The target was the bacterial phage gp6-like head-tail connector protein.

Target sequence: MQRIDLARAKLHLRVDGDEEDALIEGWIAAAYLAIEGKIFAKLYEDQAEIPEGAVGLVIDEAIHSAAQLIIGHLYANREAVAPGQAAGIPMGADWLLLPYINTAGGF

Starting nanobody (VHH) sequence, numbered sequentially along the chain: EVQLVESGGGLVQPGRSLTLSCAASGSISDFSTSGWYRQAPGKQRELVAAIFDSITQYADSVKGRFTISRDNAKNSIYLQMNSLRPEDTALYYCAREDVLKPTEVYWGQGTQVTVSS

A model of the two together, with the target as the first chain:
Amino acid sequence: MQRIDLARAKLHLRVDGDEEDALIEGWIAAAYLAIEGKIFAKLYEDQAEIPEGAVGLVIDEAIHSAAQLIIGHLYANREAVAPGQAAGIPMGADWLLLPYINTAGGF
Amino acid sequence: EVQLVESGGGLVQPGRSLTLSCAASGSISDFSTSGWYRQAPGKQRELVAAIFDSITQYADSVKGRFTISRDNAKNSIYLQMNSLRPEDTALYYCAREDVLKPTEVYWGQGTQVTVSS
Repeated sequence: MQRIDLARAKLHLRVDGDEEDALIEGWIAAAYLAIEGKIFAKLYEDQAEIPEGAVGLVIDEAIHSAAQLIIGHLYANREAVAPGQAAGIPMGADWLLLPYINTAGGF
Repeated sequence: EVQLVESGGGLVQPGRSLTLSCAASGSISDFSTSGWYRQAPGKQRELVAAIFDSITQYADSVKGRFTISRDNAKNSIYLQMNSLRPEDTALYYCAREDVLKPTEVYWGQGTQVTVSS
């Protein structure tokens, strides 16, 4: 599945106007970094994009929904994240990521 | 204020079925995630099943035997537990997280499930 872009994020958040575009873009990036950090894997939009010999996961419906929840959490709570910094994960996103969590990080 | 009330626990023989229910009171956001946890004596609490919209997830130990579902009209979630085993014996809690300002997590009081001969 494709990553959530700014237009799709604004649609899900029901945001009109462009005043918060830079913030929402930052929250989208932070959400995907948080998921990658939780599951210890890089995310790709397509199986063909995974480099030969690399370990990665293709974005599915559960990962997409986890990203939506994280973006929604950051938006509702107005959390600031530094560029390249992972966001905190709400408990519901952890629940959706359950099948992907390795034993080393999952509790 | 949201309150969660579980029901449907009990004592059953191995191989039988139970349905747990969790009814919520009060208003809940569109971005709410619900789940069932269980805690057996002397063990850590573990996530059993979760639901968001149409997406469900299960612990490996219950896949194929348990089904989580939601009825938005009744503001309730359910856990259908089939082919129960003694190791499913635990106190079962429902939980719900609403993405709000602030994001809030709500817990029920728990309902006991005992699977024994």

Nothing here was measured: every structure and every effect on binding is a computational prediction.

## Variant 1: T33->V and I55->V

With T33->V in CDR1 and I55->V in CDR2, the nanobody was predicted to bind better than the starting design. V33 kept the threonine's contacts with target G92 and W95 and added L69, plausibly because a methyl suits this nonpolar patch better than a hydroxyl. The shorter V55 stayed against target E61 and A62 but let go of L96. Neither mutation was tested alone, and both went into the template, the design on which the next variant was built.

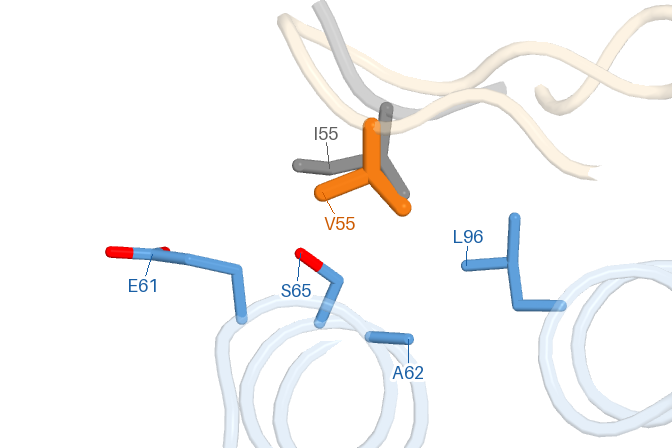
Binder I55->V, with the old side chain in gray, the new one in orange, and target E61, A62, S65 and L96 in blue. These views use one predicted model apiece and draw its polar contacts as dashes; the text counts only contacts that most of the models share.

## Variant 2: A95->L

The CDR3 mutation A95->L was computed to be unfavorable. The alanine had only grazed target W95, whereas leucine rested against both W95 and M91. Elsewhere, however, binder V99 lost its backbone hydrogen bond to target H73 and binder L100 left target A76, even as binder T103 gained a bond to H73. The extra bulk may have shifted the loop, and the template kept its alanine.

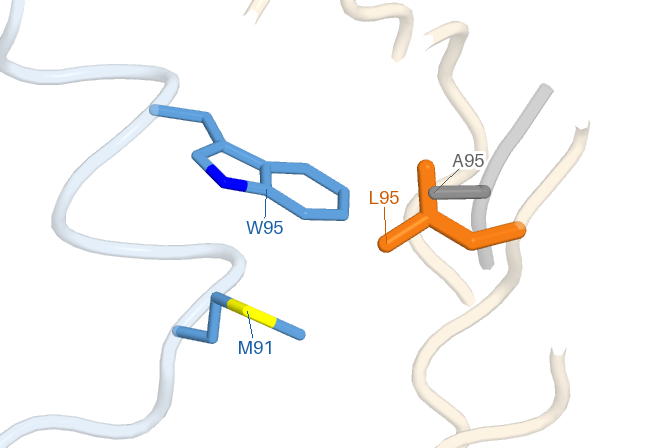
Binder A95->L beside target M91 and W95.

## Variant 3: F31->K and K101->L

Combining F31->K in CDR1 with K101->L in CDR3 was predicted to weaken binding greatly. In the template, F31 lay against target Q68, L69 and G72, while K101 had no stable partner. The variant could not be placed reliably on the target, so its contacts are unknown. Trading an aromatic ring for a charge is a likely cause, although the two effects could not be separated. Both mutations were dropped.

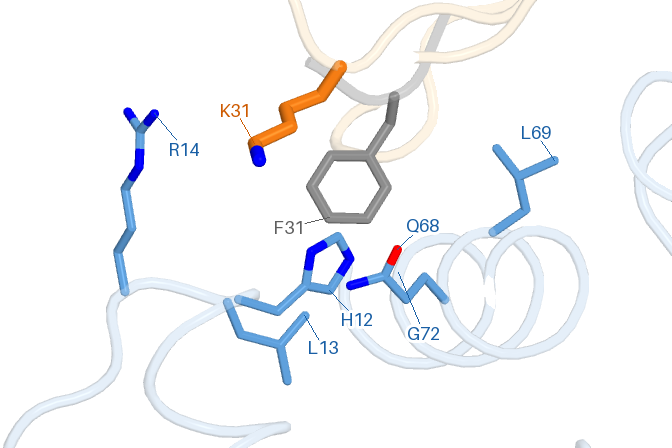
Binder F31->K with target H12, L13, R14, Q68, L69 and G72.

## Variant 4: E97->A

The modelled interaction got stronger with E97->A in CDR3. The glutamate had touched target P90 and M91 and hydrogen-bonded to the backbone of M91 and G92. Alanine gave all this up for a contact with target W95, while binder V33 moved from target L69 to L96 and binder L47 reached target L98. Stripping water from a carboxylate is costly, and its hydrogen bonds may not have repaid that cost in such nonpolar surroundings. This variant became the template.

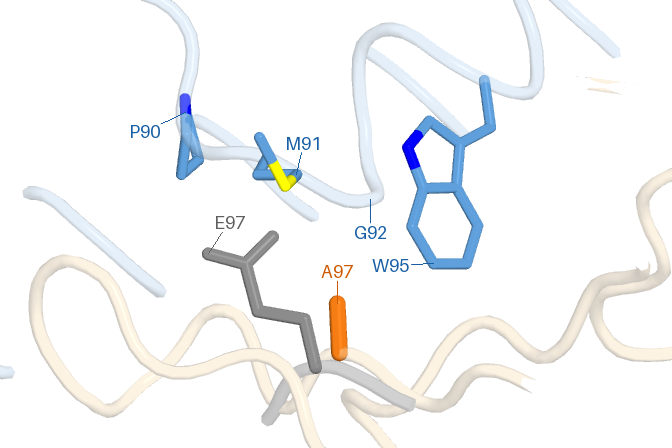
Binder E97->A next to target P90, M91, G92 and W95.

## Variant 5: V33->T and F52->W

A variant carrying the reversion V33->T and the CDR2 mutation F52->W was expected to be a much weaker binder. V33 had contacted target G92, W95 and L96, and F52 had sat against target S65, L69 and L96. No trustworthy complex emerged. The restored hydroxyl may have suited this patch poorly, or the indole may have been too large for the phenyl ring's site. The template was unchanged.

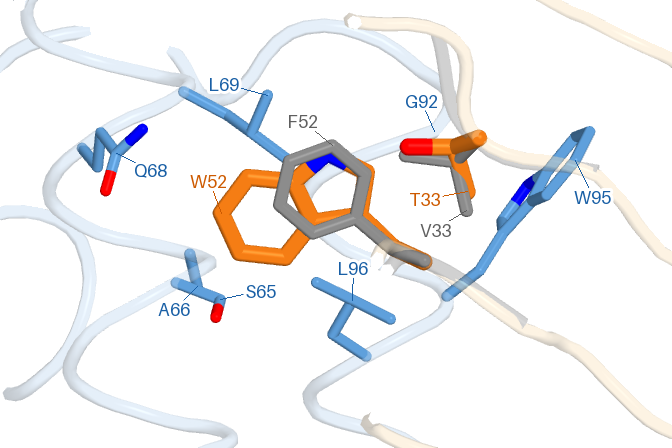
Binder V33->T and F52->W, laid onto the template's pose, with target S65, L69, G92, W95 and L96.

## Variant 6: V99->Y

On its own, V99->Y in CDR3 was computed to be strongly unfavorable. Valine had touched target L69, P90 and G92, and its backbone had hydrogen-bonded to H73. Tyrosine contacted target L69, H73 and P90 and bonded instead to the backbone of M91 and A93. Meanwhile, binder A97 lost target W95, and binder L100 lost target G72 and A76. The large ring seems to have made its contacts at its neighbors' expense, and it was not kept.

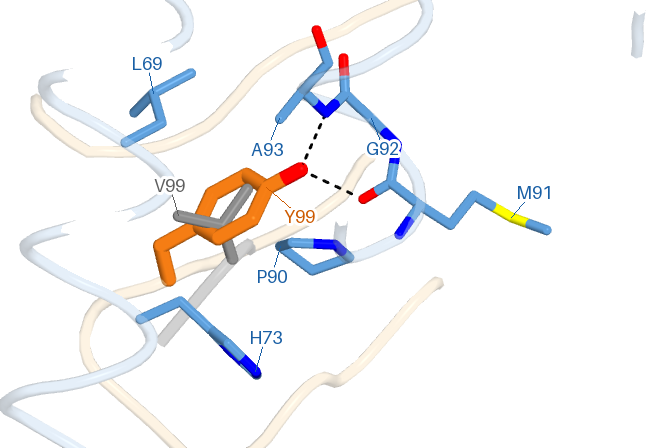
Binder V99->Y among target L69, H73, P90, M91, G92 and A93.

## Variant 7: A50->S and P102->E

With A50->S in CDR2 and P102->E in CDR3, the nanobody was predicted to bind far worse. A50 had rested on target W95 and P102 on target N77, but the placement of their replacements was uncertain. Serine would bring a hydroxyl to the indole, and removing proline could loosen CDR3. Either might explain the result, and neither was carried forward.

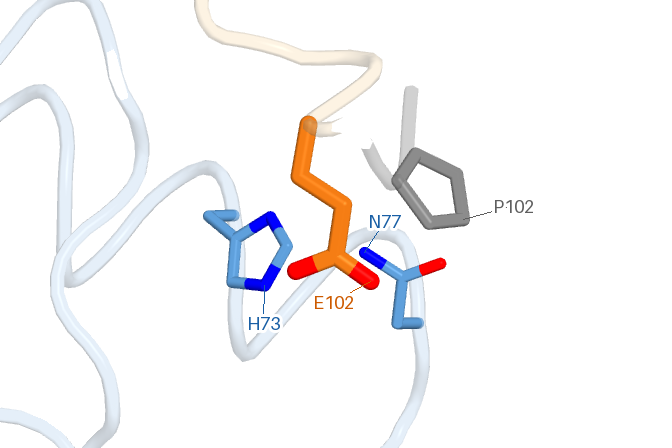
Binder P102->E with target H73 and N77.

## Variant 8: Y58->F and A97->V

The modelled interaction got much weaker when Y58->F in CDR2 was paired with A97->V. Y58 had only brushed target L98, whereas A97 lay directly against target W95. Crowding by the branched valine is one possible explanation, but the variant had no dependable pose, and the lost tyrosine hydroxyl could also have mattered. The template kept both residues.

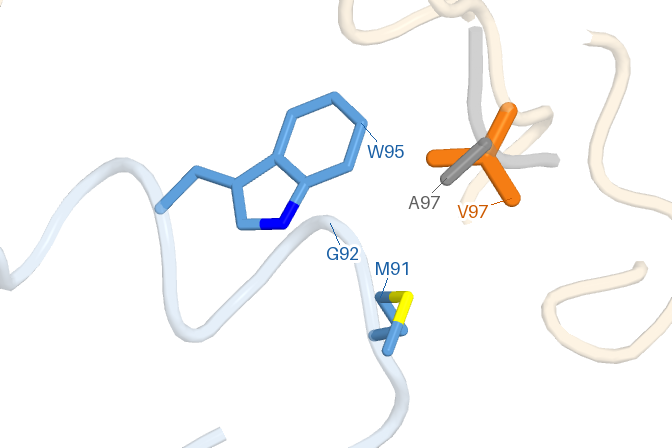
Binder A97->V, overlaid on the template's pose, with target M91, G92 and W95.

## Variant 9: V55->E

The single mutation V55->E was predicted to weaken binding sharply. Valine had sat against target E61 and A62, and with glutamate no convincing arrangement of the two proteins was found. A carboxylate here would probably be repelled by that of target E61, a problem that neither valine nor the original isoleucine posed. V55 stayed.

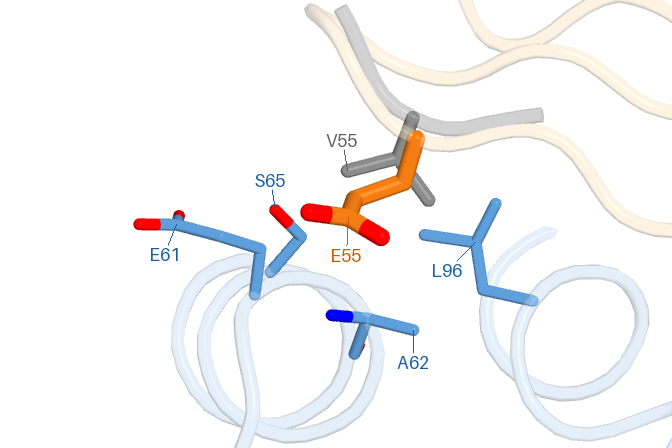
Binder V55->E, laid onto the template's pose, near target E61, A62, S65 and L96.

## Variant 10: A50->L and F52->R

Together, the CDR2 mutations A50->L and F52->R were computed to be highly unfavorable. In the template, A50 met target W95 and F52 covered target S65, L69 and L96, while the variant's contacts could not be established. Leucine may have overfilled the space beside the indole, and arginine would have put a charge against target leucines. The pair was discarded.

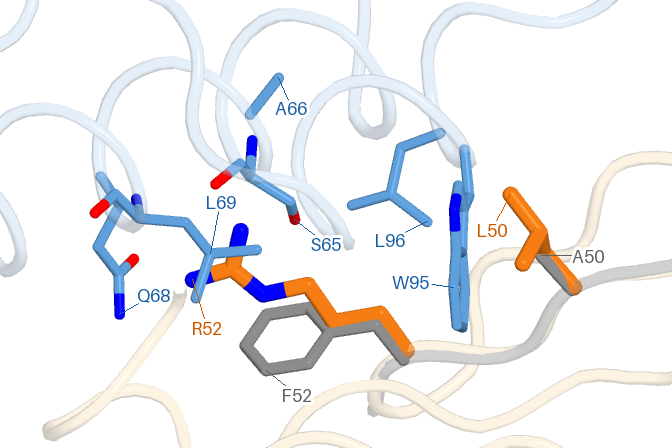
Binder A50->L and F52->R, superimposed on the template's pose, with target S65, L69, W95 and L96.

## Variant 11: S34->D and Q57->Y

The nanobody with S34->D in CDR1 and Q57->Y in CDR2 was expected to be a far weaker binder. S34 had made only slight contact with target W95, but Q57 had lain along target L96 and P99 and hydrogen-bonded to the L96 backbone. The new complex was too uncertain to read. Tyrosine may have failed to reproduce that bond, or aspartate may have brought a charge too near the hydrophobic center. Neither entered the template.

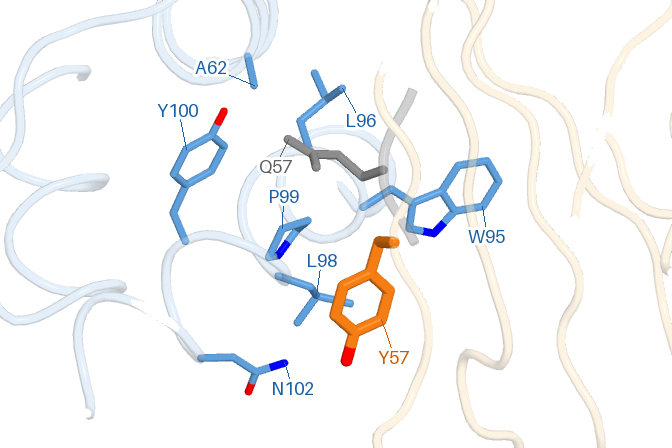
Binder Q57->Y with target residues including W95, L96, L98 and P99.

## Variant 12: A95->E

With A95->E, the modelled interaction got far weaker. The alanine had been in contact with target W95, and the glutamate variant had no reliable placement. Since leucine had also been unfavorable here on an earlier template, space is probably limited, and burying a charge may add a further penalty. Alanine was retained.

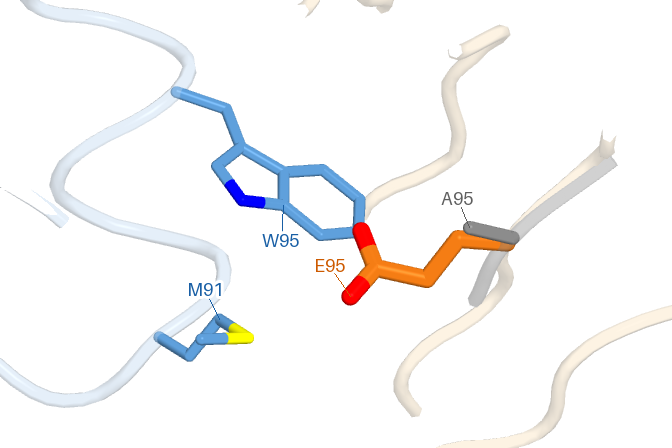
Binder A95->E, overlaid on the template's pose, beside target M91 and W95.

## Variant 13: F31->W and T103->D

The pair F31->W in CDR1 and T103->D in CDR3 was predicted to strengthen binding. In this template the phenylalanine touched target L69 and G72, and the larger tryptophan kept both and extended to Q68. Neither threonine nor aspartate at binder position 103 held a steady contact. The broader ring is thus the more visible explanation, but an indirect contribution from aspartate cannot be excluded. Both mutations joined the template.

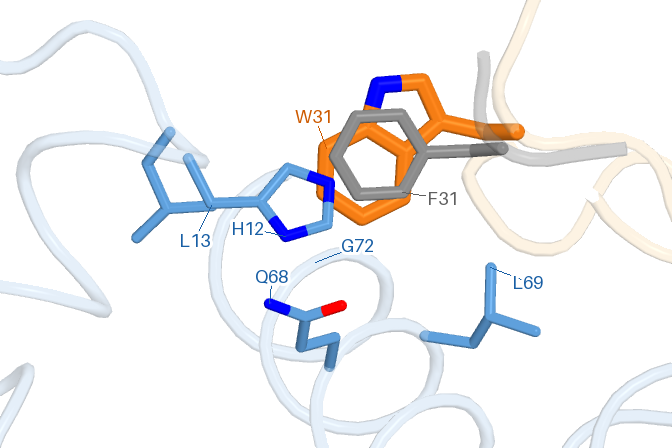
Binder F31->W with target H12, L13, Q68, L69 and G72.

## Variant 14: V33->H and Y58->I

After V33->H and Y58->I, the design was predicted to bind much worse. V33 had fitted against target G92, W95 and L96, while Y58 only skimmed target L98. No credible pose was obtained. Histidine may have been too large and polar for the valine's site, though removing the tyrosine ring could also have disturbed CDR2. The template stayed as it was.

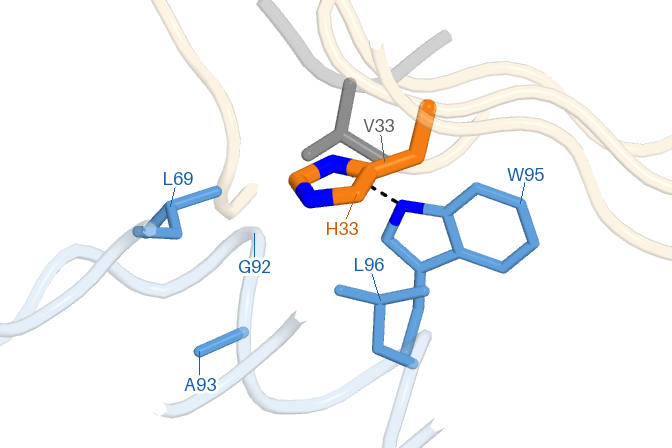
Binder V33->H with target L69, G92, A93, W95 and L96.

## Variant 15: G35->K and V99->T

Introducing G35->K in CDR1 along with V99->T was computed to be very unfavorable. G35 had been just within reach of target W95, and V99 had contacted target L69 and P90 while bonding to H73 through its backbone. The variant's position on the target was unresolved. Lysine would add length and charge where there had been no side chain, and threonine would add polarity to a nonpolar contact. Both were left behind.

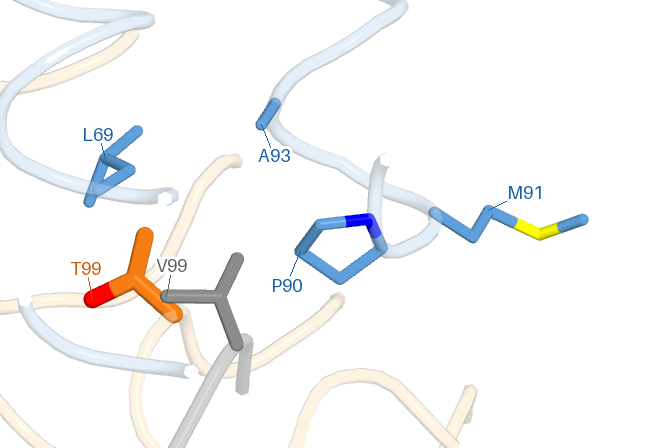
Binder V99->T, laid onto the template's pose, with target L69, P90, M91 and A93.

## Variant 16: W31->H

W31->H alone was predicted to weaken binding by a large margin. Tryptophan had covered target Q68, L69 and G72, but histidine found no lasting contact. The rest of the interface shifted too: binder A97 lost target W95, binder V99 lost target P90 and its bond to H73, and binder V99 and L100 touched target H12 and L13, respectively. A large hydrophobic ring here may therefore help hold the whole nanobody in place. W31 remained.

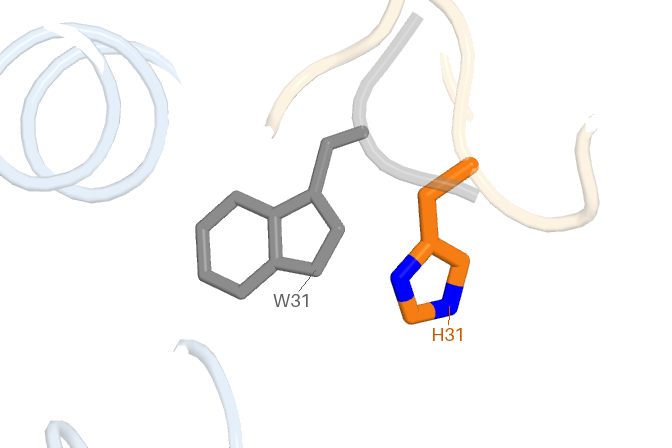
Binder W31->H, with the template laid onto the new pose and no target residue close enough to be drawn.

## Variant 17: A97->L and P102->S

The CDR3 variant with A97->L and P102->S was expected to be a weaker binder. Leucine kept the alanine's contact with target W95 and added M91 and G92, but binder V33 lost target L96 and binder A95 lost target W95. Where proline had rested on target N77, serine only grazed H73, P90 and M91. Leucine may have displaced its neighbors, or serine may have relaxed the loop. Neither was adopted.

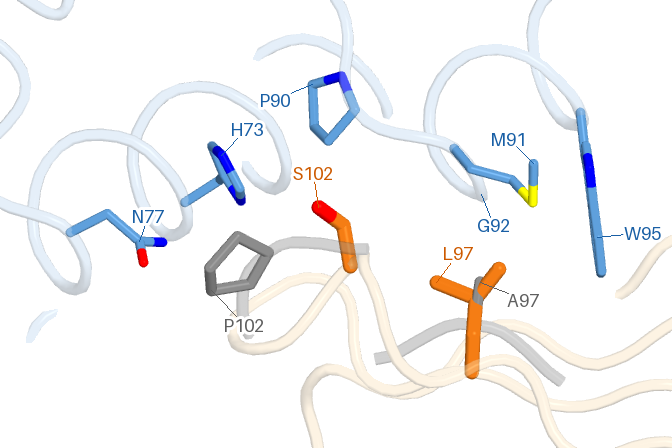
Binder A97->L and P102->S with target H73, N77, P90, M91, G92 and W95.

## The final design and the target's preferences

Variant 13 was the best design overall and was predicted to bind far better than the starting nanobody. It carried F31->W, T33->V, I55->V, E97->A and T103->D, and its interface was modelled with confidence.

Final sequence: EVQLVESGGGLVQPGRSLTLSCAASGSISDWSVSGWYRQAPGKQRELVAAIFDSVTQYADSVKGRFTISRDNAKNSIYLQMNSLRPEDTALYYCARADVLKPDEVYWGQGTQVTVSS

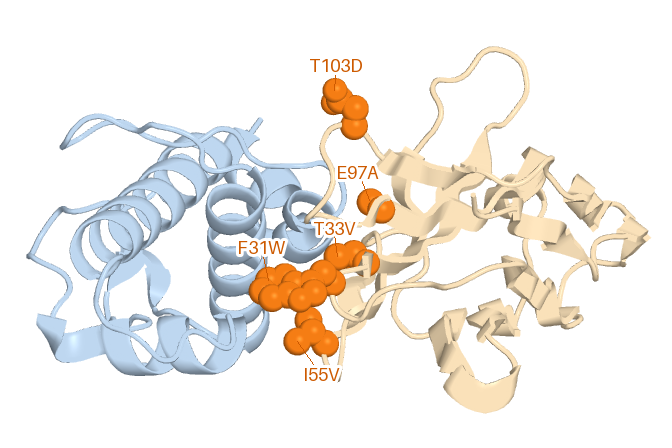
The final complex, with the target in pale blue, the binder in pale orange and the side chains that differ from the start as orange spheres.

The predictions favored a close, mostly nonpolar enclosure for target W95. Binder V33, A50, A95, A97 and V105 surrounded it, together with the framework residues L47 and Y37, the latter also supplying a hydrogen bond. Small, uncharged side chains did best here, with the clearest evidence for alanine at binder positions 95 and 97.

Around this center, the predictions favored a large hydrophobic ring at binder position 31, against target Q68, L69 and G72. They also favored compact valine over tyrosine at binder position 99, and a nonpolar residue at 55, beside target E61. Binder F52 covered target L69 and L96, binder Q57 bonded to the backbone of target L96, and binder L100 and P102 met target N77. Their requirements are less certain, because L100 was never mutated and the others were changed only in pairs.

The changes to avoid, according to the predictions, were charge near target W95, an acid facing target E61, a smaller polar ring at binder position 31, and extra bulk at binder positions 95 and 99. Larger side chains often gained contacts while their neighbors lost them, so each mutation is best judged across the whole interface.